A single valine, on a loop of the bacterial ribosome maturation factor RimM, was where the starting minibinder's two helices and one of its loops all met the target. Nobody measured binding here; every structure and outcome below came from a prediction model.

Target sequence: MDSFNSKIAKIVGFKGLKGDIKLSLETDFDLICGIKSVMLTAPISALPAESINARVDRLYCEGRLVLLKLKGFADRTACEKLLGYTVYTEKEQLRALDEDEWWIDDLIGLTVYIRHPLKIFGKVSTVYGDSNMTLAVCDKAGKEYLVPFVKALVPVVNIAEGRIEIENIPGLLDESVDDSVDESGDDSEEDQE

Starting binder: QPPRRNRLRLPGAKYGELRRMMEAMGVPIPGELELEEDEELSEEEEMRMIRALIDHLRREARR

Here is the predicted structure of the unmutated complex.
Amino acid sequence: MDSFNSKIAKIVGFKGLKGDIKLSLETDFDLICGIKSVMLTAPISALPAESINARVDRLYCEGRLVLLKLKGFADRTACEKLLGYTVYTEKEQLRALDEDEWWIDDLIGLTVYIRHPLKIFGKVSTVYGDSNMTLAVCDKAGKEYLVPFVKALVPVVNIAEGRIEIENIPGLLDESVDDSVDESGDDSEEDQE
Amino acid sequence: QPPRRNRLRLPGAKYGELRRMMEAMGVPIPGELELEEDEELSEEEEMRMIRALIDHLRREARR
């Protein structure tokens, strides 16, 4: 069974002649600094599709560069075909998350309950993790709502049970994103709640 | 610049955590809350900030 499902980087170049591989990270370095093995996957445009398992010799920063050395890839010539490959590792090799941290991929698709009373509302359709930290939640009819990912609004996240619970406060789940997108010619002094 | 993390932290009731989230989203802090970074928000203070967040998201969605 292939457990190498955590995308961590893309190979974007090489440094020197001794097999130092330049990475563009897909995640924070502090999460991956202790990994021991990776799977390298060729771009979809490459044929035949190719995946290579490799053990990590060294993963380190040098200035702004993130550099990877792989056991068995001792010089640049051995590494050159890897340009553009995507680097995966096992989730279990990553640093353990704190109690208030979650993988975005684990949040997408969770069942959404509203509280007081507890009722199924819908599912998490997407999550903005960068500066927008917002859940997009779809109800049973497919209408989408934006929920800030904050403790006061999302008091329960339970990955093992596949659910989140949201406080249903006025204005949060009353207007879907689709309901608000009427581009009439009236200027927008119609900002009722 | 390195890619953003694929993990998400859930801010608690501490002023600094919520303020940083709101500033990153371009949401003005309601009133002038001159609180310490590690100060716990009262329920009323927290709800004011959350209201500003919700209102901002609704306004941006209508653009």
């Amino acid at each position: 069974m292939d457990s190498f499902n955590s995308k961590i980087a893309k190979i974007v170049g090489f440094k020197g002649l001794k097999g130092d591989i330049k990475l563009s990270l897909e995640t924070d370095f502090d999460l991956i600094c202790g990994i021991k093995s990776v799977m390298l996957t060729a771009p979809i445009s490459a044929l035949p599709a190719e995946s290579i398992n490799a053990r990590v010799d060294r993963l380190y920063c040098e200035g702004r560069l993130v550099l990877l050395k792989l056991k068995g890839f001792a010089d640049r010539t051995a590494c050159e075909k890897l340009l553009g490959y995507t680097v995966y590792t096992e989730k279990e090799q990553l640093r353990a998350l704190d109690e208030d941290e979650w993988w975005i991929d684990d949040l997408i698709g969770l069942t959404v309950y509203i509280r007081h009373p507890l009722k199924i509302f819908g599912k998490v359709s997407t999550v903005y993790g960068d500066s927008n930290m917002t859940l997009a939640v779809c109800d049973k009819a497919g209408k989408e709502y934006l929920v800030p990912f904050v403790k006061a609004l999302v008091p329960v996240v339970n990955i093992a049970e596949g659910r989140i619970e949201i406080e249903n406060i006025p204005g949060l789940l009353d207007e879907s994103v689709d309901d608000s997108v009427d581009e009439s010619g009236d200027d927008s002094e119609e900002d009722q709640e | 610049q390195p890619p953003r993390r694929n993990r998400l932290r859930l801010p608690g009731a501490k002023y600094g955590e919520l303020r940083r989230m709101m500033e990153a989203m371009g949401v003005p802090i309601p009133g002038e809350l001159e609180l310490e970074e590690d100060e716990e928000l009262s329920e009323e203070e927290e709800m004011r900030m959350i209201r500003a967040l919700i209102d901002h998201l609704r306004r941006e969605a209508r653009r």

That valine was the target's Val150, contacted by the binder's Pro11, Met21 and Ile50. A short binder strand also paired with the target strand carrying Trp102, while the binder's second helix lay across the target's Pro148.

## Mutant 1: Pro11→Ile

The predicted binding verdict on Pro11→Ile was that it worsened. In the binder's loop, proline had rested against the target's Val150 and made a backbone hydrogen bond with its Lys151. With isoleucine, the model could not place the binder reliably, so there were no new contacts to compare. The longer side chain may have been awkward to fit, and proline stayed.

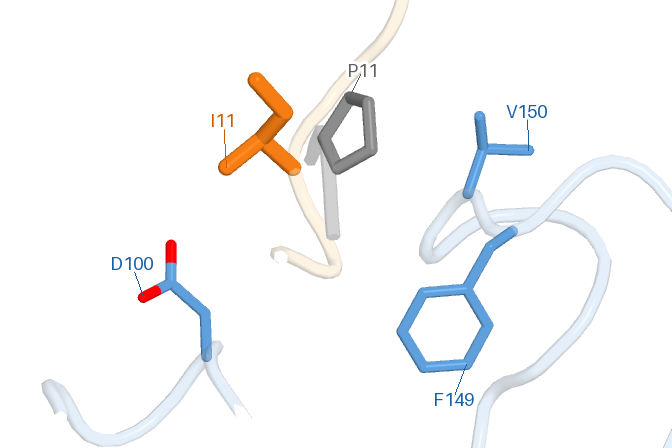
Pro11→Ile near the target's Asp100, Phe149 and Val150, with the old side chain gray, the new one orange and target residues blue. These views use one predicted model apiece and draw its polar contacts as dashes; the discussion ignores those that don't recur across predictions.

## Mutant 2: Ile54→Ala

With Ile54→Ala, predicted binding came out weaker than for the best design so far. Isoleucine had reached from the second helix to the target's Pro148, Ile169 and Leu172, and the alanine version gave no trustworthy complex. A lone methyl group probably left that hydrophobic patch underfilled.

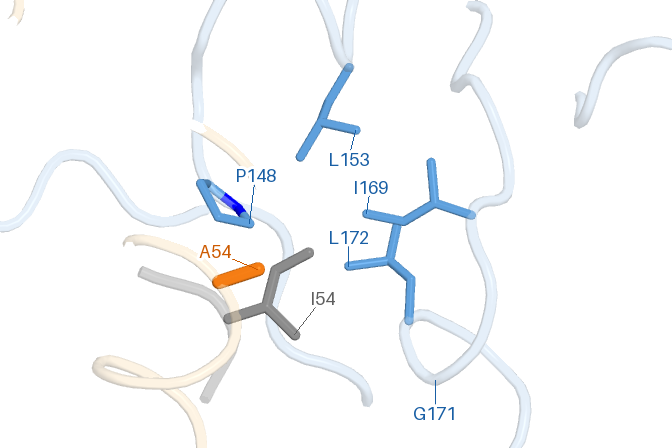
Ile54→Ala with the target's Pro148, Ile169 and Leu172.

## Mutant 3: Leu18→Tyr

After Leu18→Tyr, the binder was predicted to bind tighter. Leucine, in the first helix, had only grazed the target's Val150, whereas tyrosine sat firmly against it. The extra reach may have helped cover the valine. This became the best design so far.

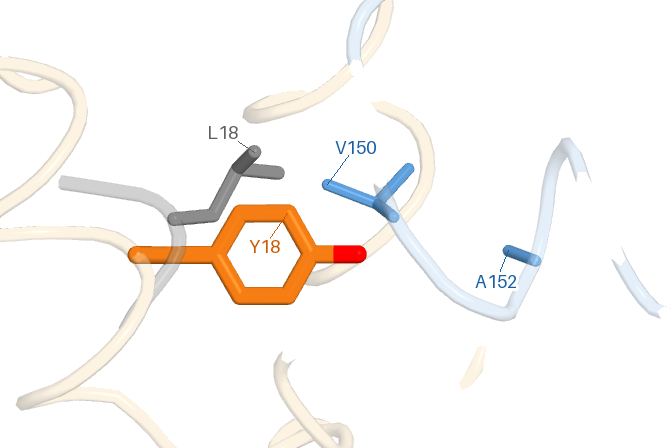
Leu18→Tyr beside the target's Val150 and Ala152.

## Mutant 4: Arg5→Ser

Basically, Arg5→Ser moved predicted binding nowhere. From the binder's N-terminal loop, arginine had brushed the target's Phe29, Asp30 and Ile104, and serine made similarly faint contact with Ile104 and Asp130. There was apparently little to lose, and the change was not kept.

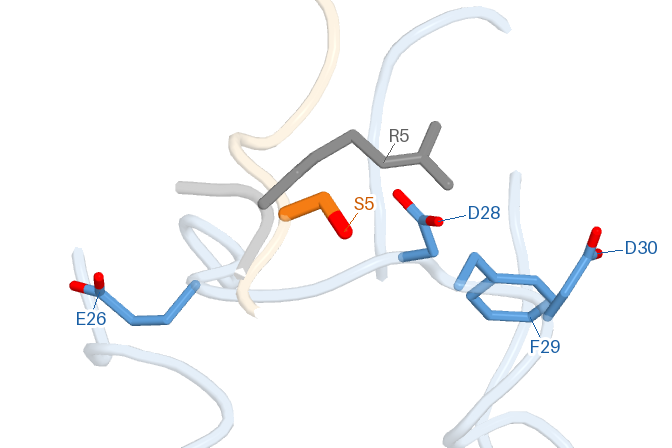
Arg5→Ser near the target's Asp28, Phe29 and Asp30.

## Mutant 5: Arg7→Asn

Arg7→Asn gave no real change in predicted binding. On the binder's strand, arginine had formed a salt bridge with the target's Glu101, hydrogen-bonded to the Ala96 backbone and leaned on Cys33, Leu97 and Trp103. Asparagine hydrogen-bonded to Glu101 and lay against Leu31 and Trp103. The binder's Pro3, Asn6 and Leu8 also picked up packing, which may have offset the lost charge. Arginine stayed.

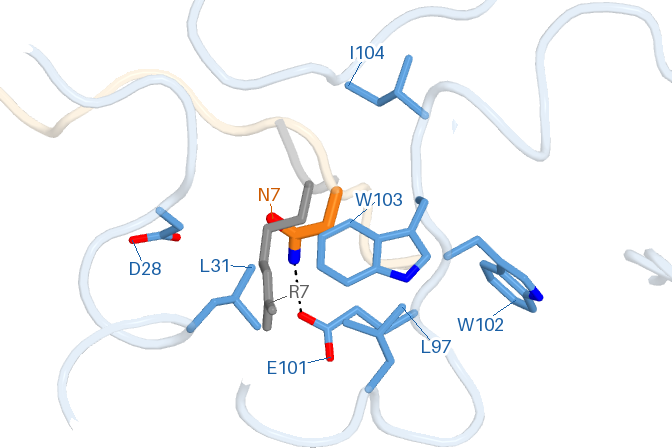
Arg7→Asn among the target's Leu31, Leu97, Glu101 and Trp103.

## Mutant 6: Gln1→Asn

If Gln1→Asn was introduced, binding was expected to stay about the same. The terminal glutamine had no consistent partner, and asparagine merely skimmed the target's Gly63. A new salt bridge between the binder's Arg7 and the target's Asp30 brought no evident benefit.

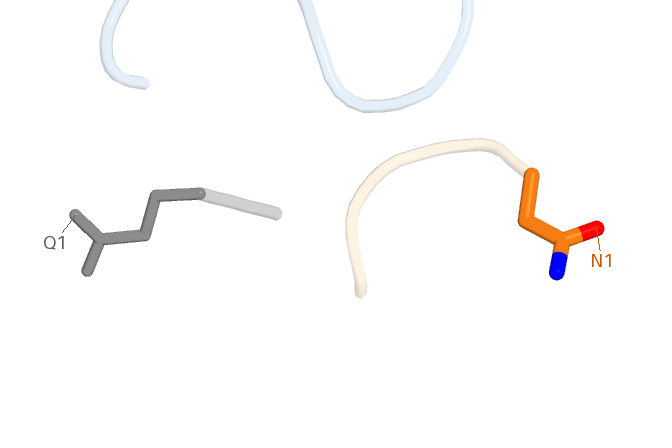
Gln1→Asn, with the old binder overlaid on the new pose and no target residue near enough to draw.

## Mutant 7: Pro3→Asn

For Pro3→Asn, the computed verdict was that binding held steady. Proline had nestled against the target's Phe29 and Cys61, while asparagine made only glancing contact with Asp28. Elsewhere, the binder's Arg58 settled onto the target's Gly171. The proline's packing seemed dispensable, though the change was not adopted.

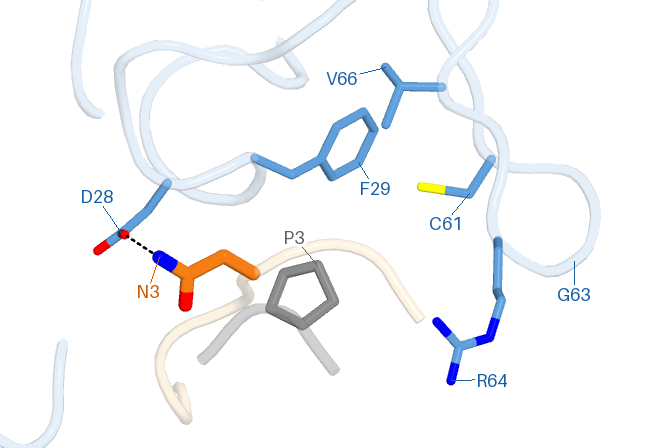
Pro3→Asn near the target's Asp28, Phe29 and Cys61.

## Mutant 8: Arg62→Gln

With Arg62→Gln, modelled binding came out about equal to the best design so far. This arginine, at the end of the second helix, had hardly reached the target's Glu175, and glutamine found no lasting contact. The charge was probably too peripheral to matter.

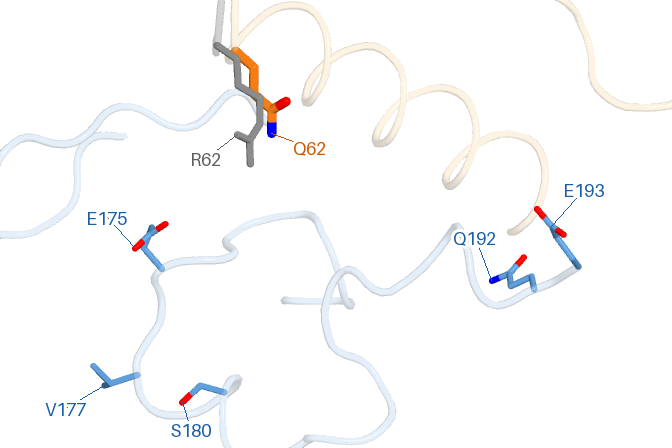
Arg62→Gln with the target's Glu175 and Val177.

## Mutant 9: Arg58→Tyr

After Arg58→Tyr, the binder was expected to bind much as before. Arginine, on the second helix, had lightly touched the target's Gly171 and Glu175. Tyrosine packed against Leu146 and Val177 and hydrogen-bonded to the backbone of Leu146, Leu172 and Glu175. The contacts did not explain why this richer interface gained nothing, and arginine stayed.

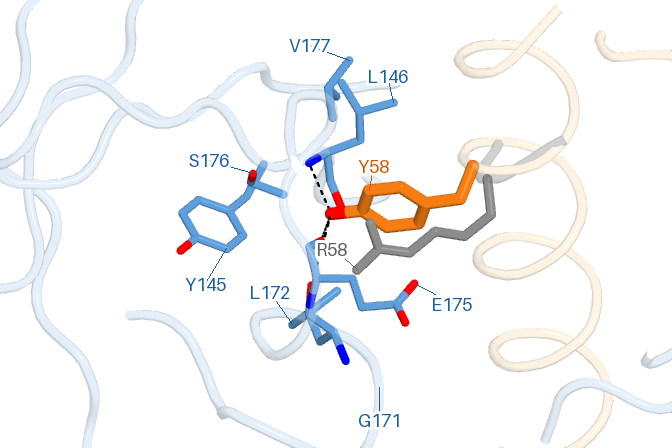
Arg58→Tyr near the target's Leu146, Leu172, Glu175 and Val177, with the old binder overlaid on the new pose.

## Mutant 10: Arg9→Lys

Essentially, Arg9→Lys left predicted binding where it was. Arginine had lain along the target's Glu101, while lysine lay along Asp100 and Glu101 and formed a salt bridge with Asp98. The binder's Arg5 also met the target's Trp103. Either positive side chain seemed to suit this acidic stretch, and arginine was retained.

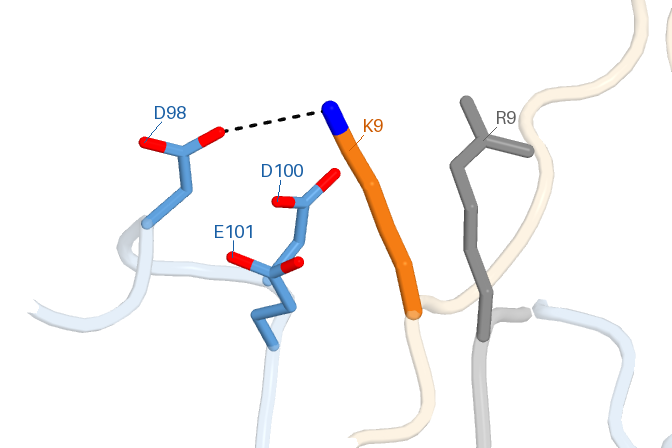
Arg9→Lys facing the target's Asp98, Asp100 and Glu101.

## Mutant 11: Tyr18→Phe

Tyr18→Phe made a worse binder in the prediction. Both rings packed against the target's Val150, and the binder's Arg7 even gained contacts with the target's Asp28 and Leu31. Since only the hydroxyl differed, a ring alone was apparently not enough. No hydrogen bond from that hydroxyl to the target showed up, so its role remained unexplained. Tyrosine stayed.

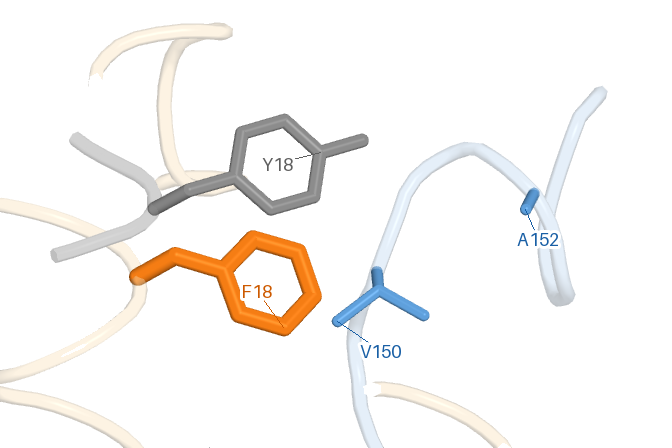
Tyr18→Phe beside the target's Val150 and Ala152.

## Mutant 12: Arg51→Tyr

Once Arg51→Tyr was introduced, binding was predicted to improve. Arginine, on the second helix, had hydrogen-bonded to the backbone of the target's Pro170. Tyrosine kept that bond and added packing on Ile169, which the binder's Ile54 stopped contacting. The binder's Arg7 also gained salt bridges to the target's Asp28 and Asp30. A ring with a polar tip plausibly suited a hydrophobic side chain next to an available backbone group. This became the best design so far, carrying both tyrosines.

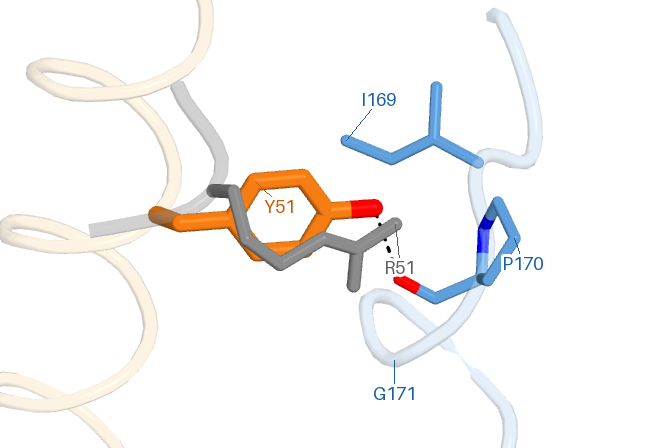
Arg51→Tyr against the target's Ile169, Pro170 and Gly171.

## Mutant 13: Arg5→Ser

On this new background, the predicted verdict for Arg5→Ser was again steady binding. Arginine had no stable target contact, while serine hydrogen-bonded to the target's Asp30. The binder's Arg7 traded its salt bridges with Asp28 and Asp30 for a bond to the Asp30 backbone. These polar contacts looked interchangeable, and the change was left out.

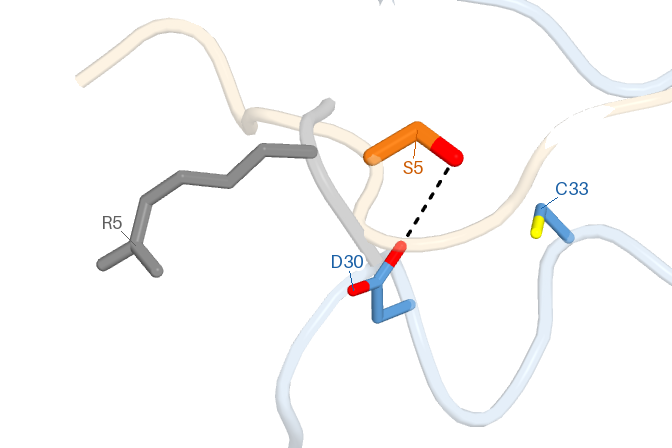
Arg5→Ser near the target's Asp30 and Cys33, with the old binder overlaid on the new pose.

## Mutant 14: Glu34→Leu

With Glu34→Leu, computed binding came out roughly level with the best design so far. Neither side chain, in the loop between the binder's helices, made sustained contact with the target, so the added hydrophobicity presumably had nothing to act on.

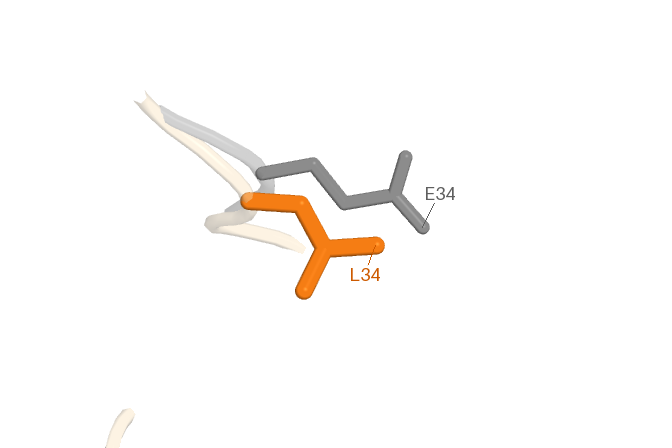
Glu34→Leu, with the old binder overlaid on the new pose and no target residue within drawing range.

## Mutant 15: Arg58→Phe

After Arg58→Phe, the binder was expected to bind more loosely. On this background, arginine had rested on the target's Gly171 and hydrogen-bonded to its backbone, whereas phenylalanine only packed against Glu175. Tyrosine had been tolerated here earlier, which suggested that the position needed a side chain able to donate a hydrogen bond. Arginine stayed.

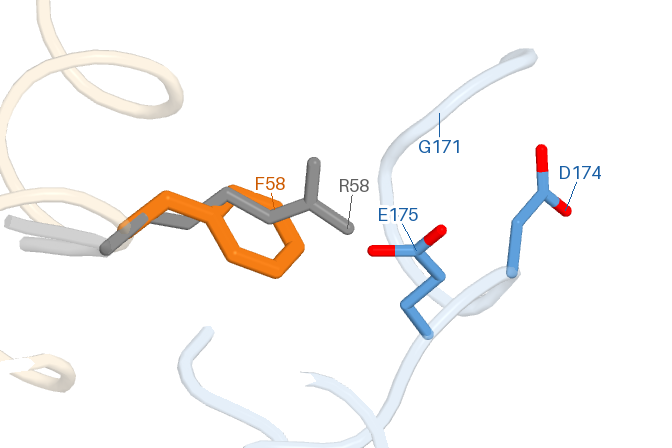
Arg58→Phe near the target's Gly171, Asp174 and Glu175.

## Mutant 16: Leu8→Thr

Basically, Leu8→Thr pushed modelled binding neither up nor down. Leucine, on the binder's strand, had packed against the target's Leu107, Asn132 and Phe149. Threonine kept the backbone pairing with Trp102, contacted Ile104 and Phe149, and hydrogen-bonded to the Asn132 backbone. The binder's Arg9 also gained a salt bridge with the target's Asp100. Polar bonds may have made up for the lost bulk, but leucine was kept.

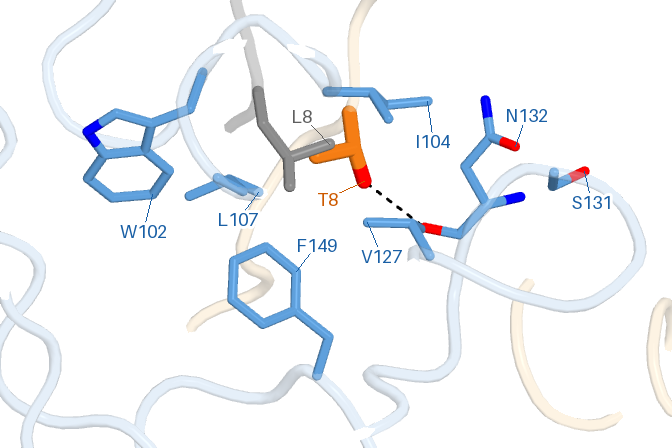
Leu8→Thr among the target's Trp102, Ile104, Leu107, Asn132 and Phe149.

## Mutant 17: Pro11→Val

Pro11→Val made a better binder in the prediction. Valine preserved proline's packing on the target's Val150 and its backbone bond with Lys151, and added another with Phe149. The binder's Arg9 also formed a salt bridge with the target's Asp100. Unlike proline, valine has a backbone NH to donate, which likely helped. Isoleucine has one too, so its poorer showing may have reflected its extra carbon or the earlier background, which lacked both tyrosines. Valine was carried forward.

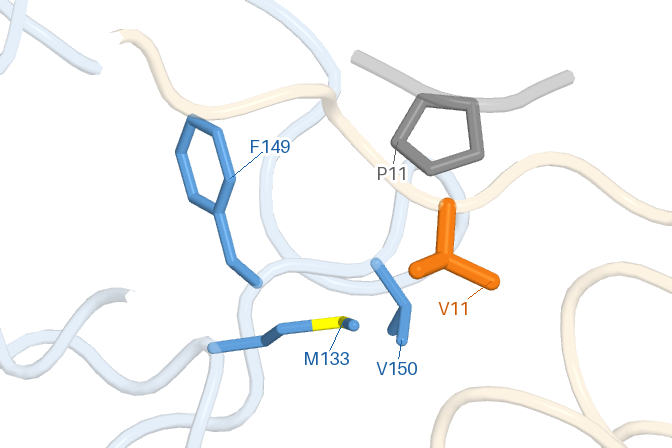
Pro11→Val beside the target's Met133, Phe149 and Val150.

## What RimM wants from a binder

The best design overall carried Pro11→Val/Leu18→Tyr/Arg51→Tyr. It was predicted to bind far better than the starting design, with a confidently modelled interface.

Final binder: QPPRRNRLRLVGAKYGEYRRMMEAMGVPIPGELELEEDEELSEEEEMRMIYALIDHLRREARR

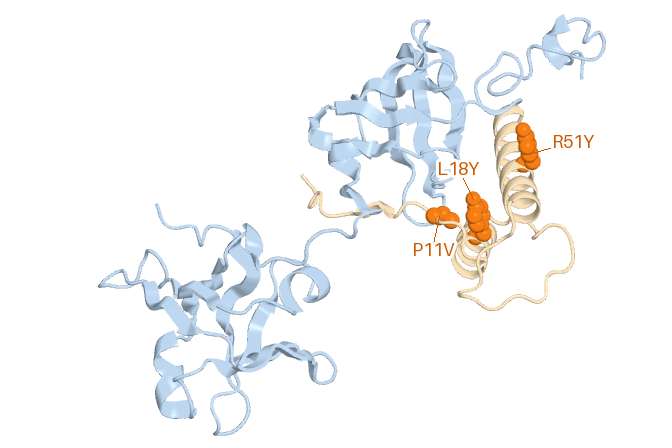
The whole final complex, with the target pale blue, the binder pale orange and the side chains that differ from the start as orange spheres.

The predictions favored backbone pairing from binder positions 6, 8, 10 and 11 to the target's Ile104, Trp102, Asp100, Phe149 and Lys151. Position 8 accepted leucine or threonine, and position 9 took arginine or lysine opposite the target's acidic stretch. Around the target's Val150, they favored a compact valine at binder position 11 and tyrosine at 18, alongside the untested Leu10, Met21 and Ile50.

On the binder's second helix, they favored a sizeable hydrophobic side chain at 54 over the target's Pro148 and Leu172, tyrosine at 51 against its Ile169 and Pro170, and a hydrogen-bond donor at 58. The changes tried at binder positions 1, 3, 5, 7, 34 and 62 made little difference, and extra contacts alone did not guarantee a gain. The things to avoid, by these predictions, were alanine at 54, phenylalanine at 18 or 58 and, at least on the starting background, isoleucine at 11.